User: The target is deoxyuridine 5'-triphosphate nucleotidohydrolase.

Target sequence: MGSNIPSLQVKKLVDTARAPTRGSAFAAGYDIYSAKETVIPAKGKALVDTGIAIAVPEGTYGRVAPRSGLASKHFIDTGAGVIDADYRGEVKVLLFNFSDVDFTINEGDRIAQLVLERIYTPEVEVVEELAESVRGAGGFGSTGN

Starting minibinder sequence: SVEVYLEAVDHVIENANRKEQKEFFERQISFMIKQYKEEELNDYFYEILKNIEEKHGKEMRNFYLRILKRYLKKKGLSYKER

All structures and binding effects discussed here are computed predictions, not laboratory measurements.

The first variant has the binder edits V4L, F24Q, K34P and Q35N. Originally V4 touches target K43, G44, F96 and F98, F24 touches target D77 and G79, and K34 and Q35 rest on target F75. Q35 also hydrogen-bonds to target K43 and the F98 backbone. Does this variant bind better?

Model: No, predicted binding stays about the same, so the start remains the parent sequence. Binder L4 keeps the valine's contacts, Q24 only grazes target D77, and P34 and N35 make no lasting contact. Binder H11 also loses target F96. The contacts at 34 and 35 may be dispensable, though simultaneous edits can offset one another.

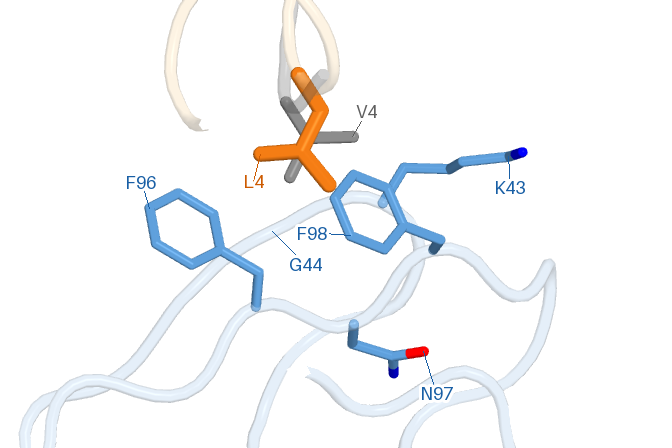
V4L beside target K43, G44, F96 and F98, with the old side chain gray, the new one orange and target residues blue. Only one of the repeated predictions is pictured each time, with dashes for its possible hydrogen bonds; the text follows the consensus of the predictions, so the two can differ.

User: Binder R27, in helix 2, forms a salt bridge with target D77. Is binding preserved in the R27Q variant?

Model: No, it is predicted to fall sharply, and the binder has no reliable placement on the target. Glutamine is shorter and uncharged, so losing the salt bridge is the likely cause.

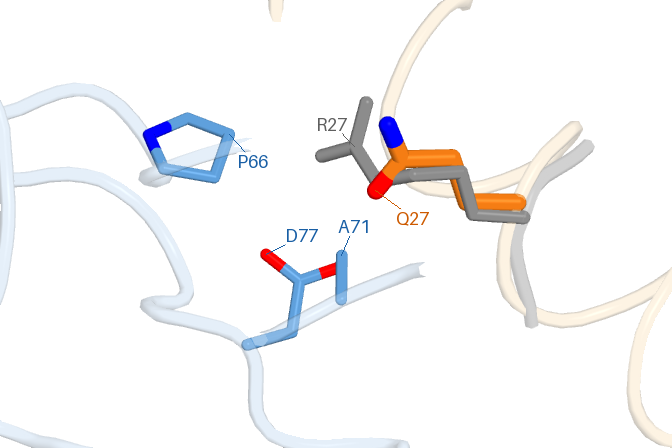
R27Q overlaid on the parent's pose, near target P66, A71 and D77.

User: Besides that bridge, binder Q28 touches target F98, Q35 contacts target K43, F75 and F98, and Y36 hydrogen-bonds to target K43. Label the variant with R27K, Q28N, Q35N and Y36F as gain, loss or neutral.

Model: A large predicted loss, with no dependable bound arrangement. Lysine keeps the charge but has less reach, both asparagines are shorter than glutamine, and phenylalanine lacks tyrosine's hydroxyl. Several contacts may weaken together, so no single edit can be blamed.

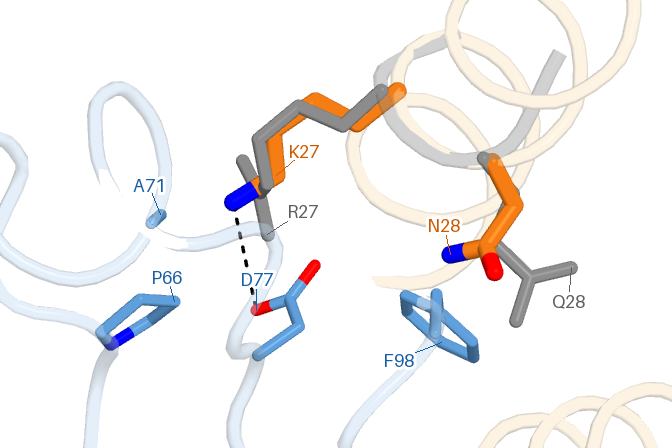
R27K and Q28N with target P66, A71, D77 and F98.

User: Binder A8, in helix 1, sits against target F96 and F98. Is the A8Q variant predicted to bind more strongly?

Model: No, it is predicted to bind far more weakly, and its position on the target becomes uncertain. Alanine's methyl probably fits closely against the aromatic rings, leaving little room for a longer side chain.

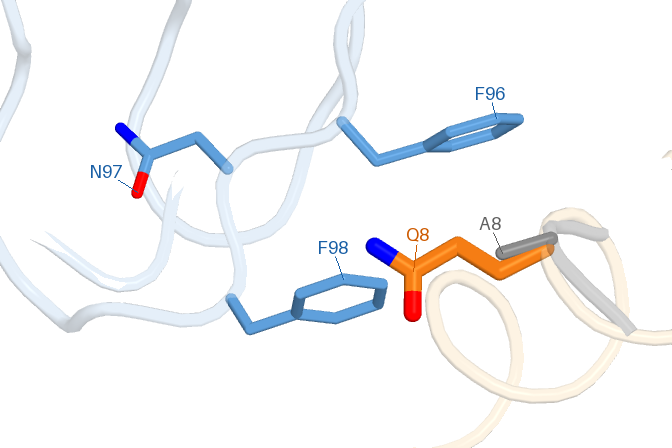
A8Q superimposed on the parent's pose, beside target F96, N97 and F98.

User: How would R27H, replacing the arginine paired with target D77, change the binder's engagement?

Model: It greatly weakens predicted engagement, leaving no trustworthy complex. Histidine is short and mostly uncharged at neutral pH, so it probably cannot reproduce the pairing.

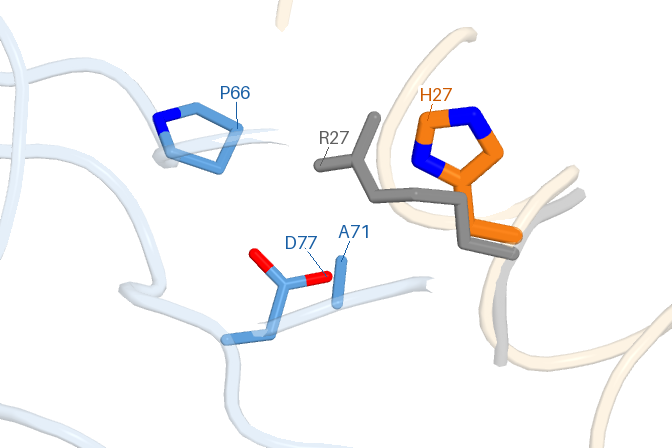
R27H laid onto the parent's pose, with target P66, A71 and D77.

User: Binder H11, in helix 1, touches target G79, L94 and F96 and hydrogen-bonds to the backbone of target A80. Does H11F make it bind better?

Model: Yes, predicted binding goes up, and H11F enters the parent sequence. F11 still touches target G79, L94 and F96, although the hydrogen bond is gone and binder V4 loses target F96. A nonpolar ring likely suits this hydrophobic patch well enough to outweigh those losses.

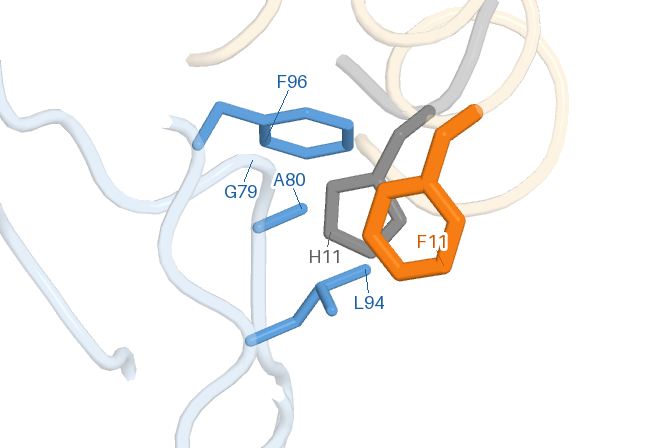
H11F among target G79, A80, L94 and F96.

User: Binder Y5 touches target F98, V12 touches target G79, E20 forms a salt bridge with target R63, and F31 lies against target A71, F75 and F98. Is binding preserved with Y5L, V12Y, E20Y and F31M?

Model: No, predicted binding is reduced. L5 and M31 keep the same partners. Y12 adds target A80 and a hydrogen bond to the target T78 backbone, while Y20 trades the salt bridge for hydrogen bonds to target R63 and E117. Binder F24 loses target D77, and binder K19 no longer sits near the like-charged target R63. The lost bridge or the lost rings at 5 and 31 could outweigh the new hydrogen bonds, but their effects cannot be separated.

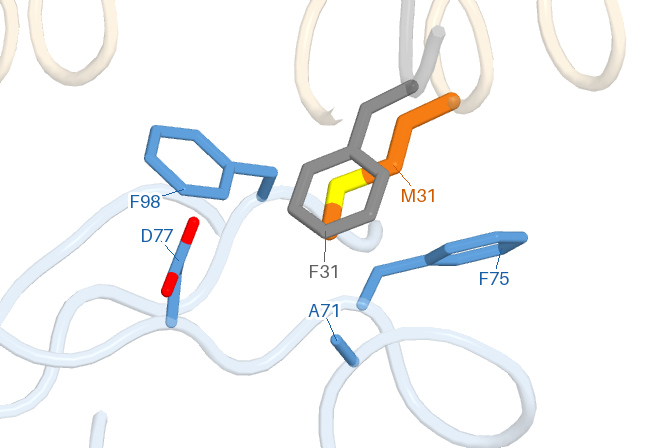
F31M with target A71, F75, D77 and F98.

User: Binder V4, early in helix 1, now touches target K43, G44 and F98. Is the V4I variant predicted to bind more strongly?

Model: Yes, modelled binding is stronger, and V4I joins H11F in the parent sequence. I4 keeps those contacts and regains target F96, plausibly because its extra carbon fills a small gap. The close approach of binder K19 to target R63 also disappears, which may help.

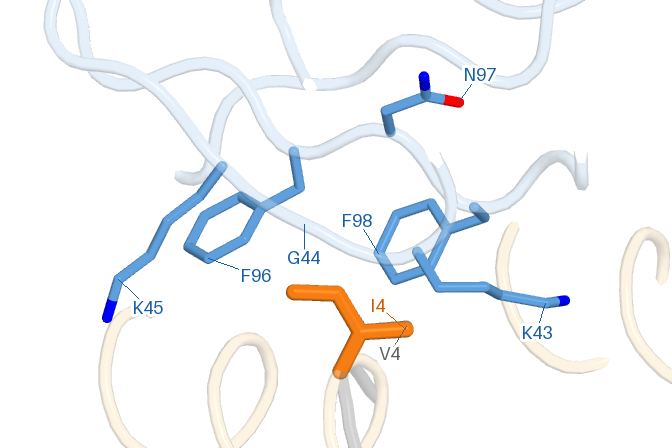
V4I beside target K43, G44, F96 and F98.

User: Binder Y5, next along helix 1, leans on target F98. How would Y5S change engagement?

Model: It is expected to weaken engagement severely, and no convincing complex emerges. Serine is probably too small and polar to cover the target's phenylalanine.

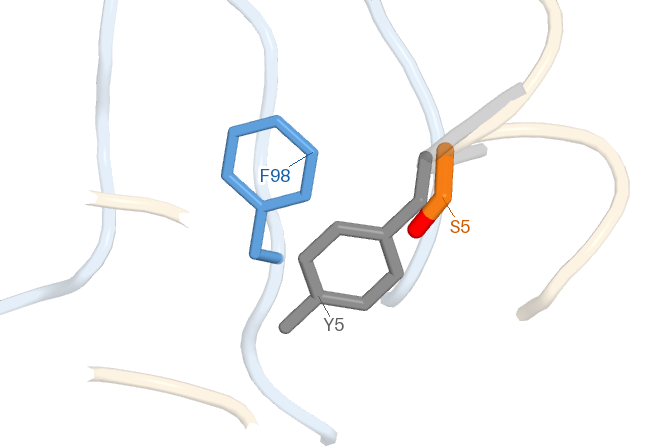
Y5S overlaid on the parent's pose, next to target F98.

User: Binder E7, also in helix 1, forms a salt bridge with target K45. Does E7K improve binding?

Model: No, predicted binding is much worse, with the binder's placement unresolved. Reversing the charge likely turns attraction to target K45 into repulsion.

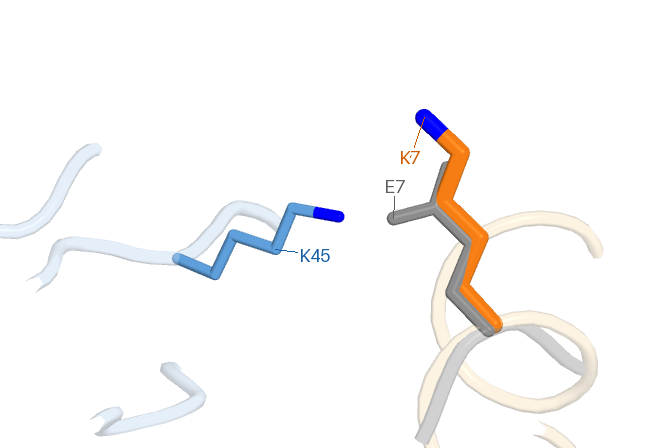
E7K superimposed on the parent's pose, near target K45.

User: Binder F24, in helix 2, currently lies against target D77, T78, G79 and F98. Is binding preserved in the F24Y variant?

Model: No, computed binding drops steeply, and no new contacts can be assigned reliably. Tyrosine adds only a hydroxyl, so the ring tip may sit where that group has no room or no hydrogen-bond partner.

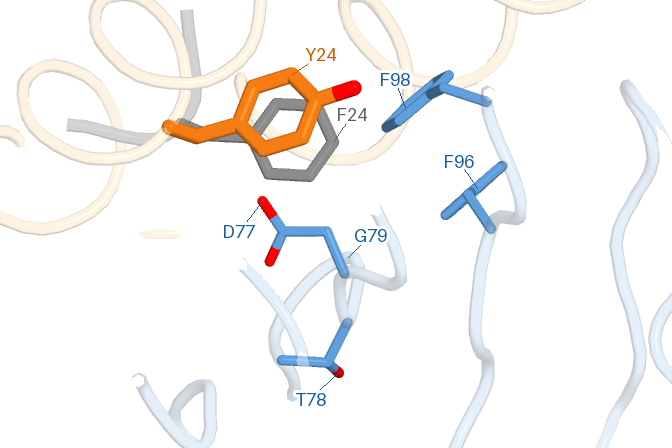
F24Y with target D77, T78, G79 and F98.

User: A8W replaces the binder alanine facing target F96 and F98. Is it a gain, a loss or neutral?

Model: A large predicted loss, without a credible docking arrangement. Since polar glutamine and aromatic tryptophan both fare badly here, size is the likely limit.

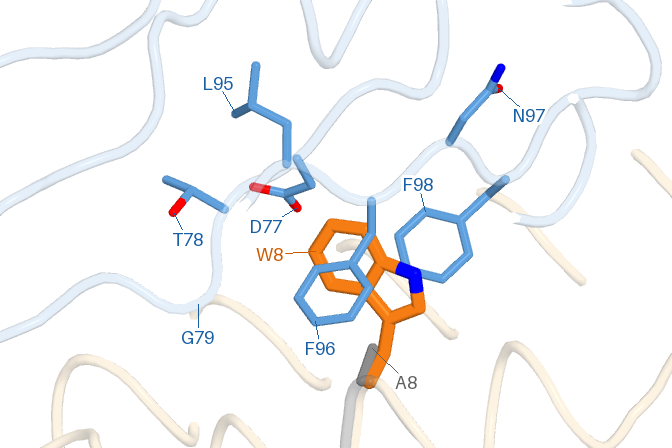
A8W laid onto the parent's pose, among target D77, G79, F96 and F98.

User: Binder F11 touches target G79, L94 and F96, and F31, in helix 2, touches target A71, F75 and F98. Binder R66 and K69, in helix 4, have no consistent target contact. Is the variant with F11Y, F31Y, R66K and K69R predicted to bind more strongly?

Model: Yes, predicted binding is stronger, and all four edits pass into the parent sequence. Y11 keeps target L94 and F96 and exchanges G79 for A80. Y31 retains its neighbors and also touches and hydrogen-bonds to target D77, while K66 and R69 stay out of the interface. Binder R27 keeps its salt bridge but no longer presses against target D77, Q28 loses target F98, and Q35 loses its hydrogen bond to target K43. Adding a polar bond while keeping the ring at 31 is a plausible explanation, but no variant isolates it.

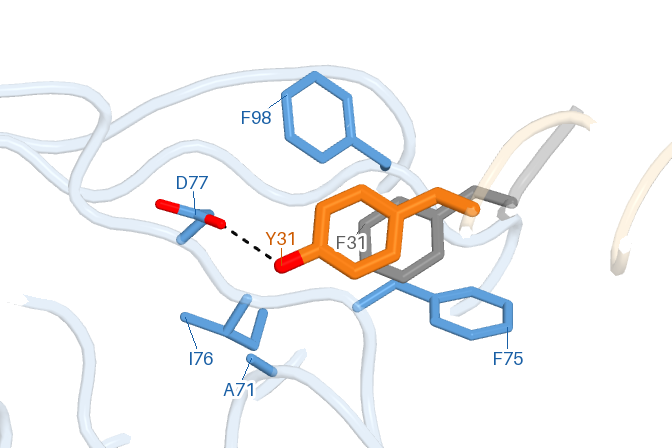
F31Y beside target A71, F75, D77 and F98.

User: Binder R27 now rests on target P66 while pairing with target D77. How would R27E change engagement?

Model: It weakens predicted engagement drastically, leaving no well-defined binding mode. Glutamate probably repels the aspartate. Together with R27Q and R27H, this suggests a need for a long, positive side chain.

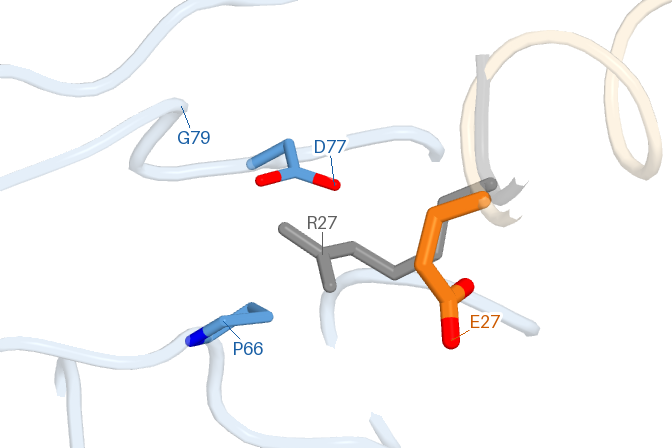
R27E overlaid on the parent's pose, with target P66, D77 and G79.

User: Binder Y11 touches target A80, L94 and F96, V12 touches target G79, R27 contacts target P66 and D77, and Y36, in a loop, hydrogen-bonds to target K43. Does combining Y11I, V12Y, R27F and Y36E improve binding?

Model: No, it is predicted to bind far worse, and the complex is too uncertain to read contacts from. Removing R27 could be enough, judging by the single edits there, though losing the ring at 11 or either remaining edit may contribute.

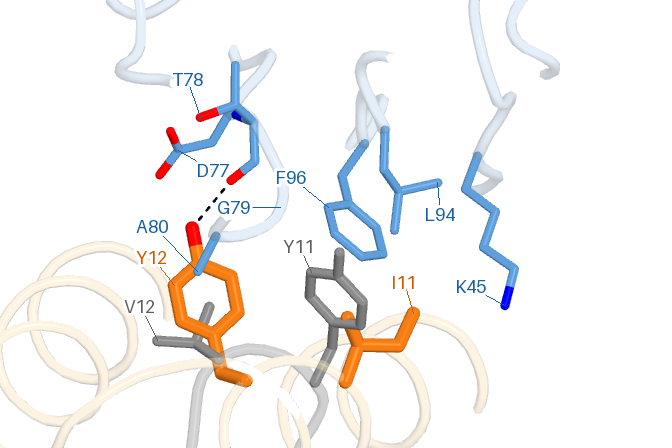
Y11I and V12Y near target G79, A80, L94 and F96.

User: Binder F24 now touches target D77, G79 and F98. Is binding preserved in the F24L variant?

Model: No, modelled binding is reduced. L24 reaches only target D77. Binder Y11 shifts from target A80 to G79, Q28 regains target F98, and Y31 loses its packing against target A71 and D77. Leucine may fill this space less well than a flat ring. Yet F24Q is tolerated alongside other edits in the starting sequence, so the ring's value may depend on context, a difference the contacts do not explain.

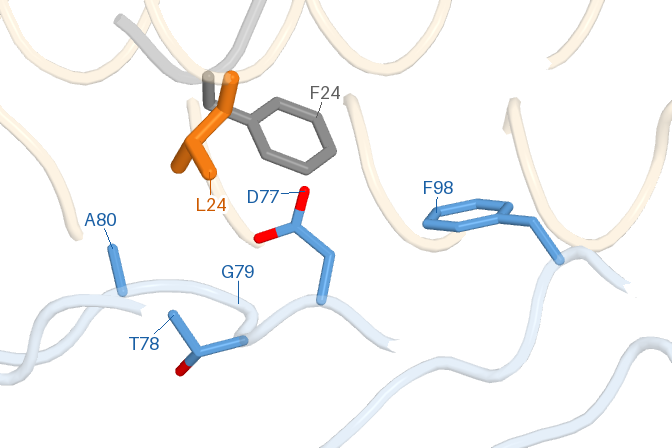
F24L with target D77, G79, A80 and F98.

User: Which design is best overall?

Model: The current parent sequence, carrying V4I, H11Y, F31Y, R66K and K69R relative to the start. It is predicted to bind far better than the starting design, with a confidently modelled interface.

Final sequence: SVEIYLEAVDYVIENANRKEQKEFFERQISYMIKQYKEEELNDYFYEILKNIEEKHGKEMRNFYLKILRRYLKKKGLSYKER

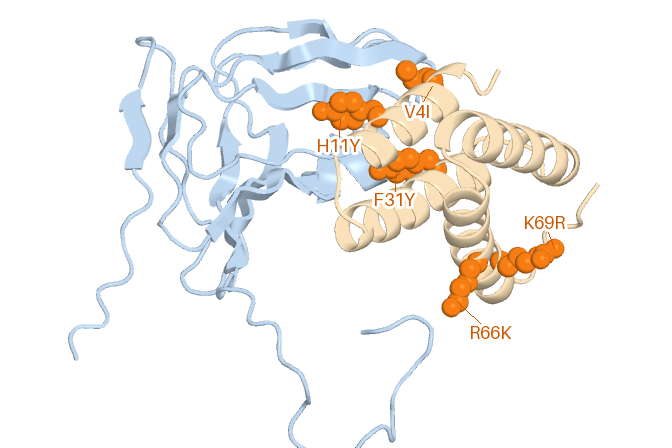
The whole final complex, with the target pale blue, the binder pale orange and side chains that differ from the start as orange spheres.

User: What does this target want from a binder?

Model: The predictions favor close nonpolar packing over target F75, L94, F96 and F98, supported by complementary charges. On binder helix 1, that means isoleucine at 4, a large side chain such as tyrosine at 5, a small alanine at 8, and phenylalanine or tyrosine at 11. On helix 2, they favor phenylalanine at 24 and an aromatic ring at 31, where tyrosine can also hydrogen-bond to target D77, though its separate benefit is untested.

They also favor keeping binder E7 opposite target K45 and binder R27 opposite target D77, with weaker evidence for binder E20 opposite target R63. Binder positions 34 and 35 appear more forgiving. The edits to avoid, according to the predictions, are adding bulk at 8, shrinking 5 to serine, reversing the charge at 7, replacing R27, and putting tyrosine or leucine at 24.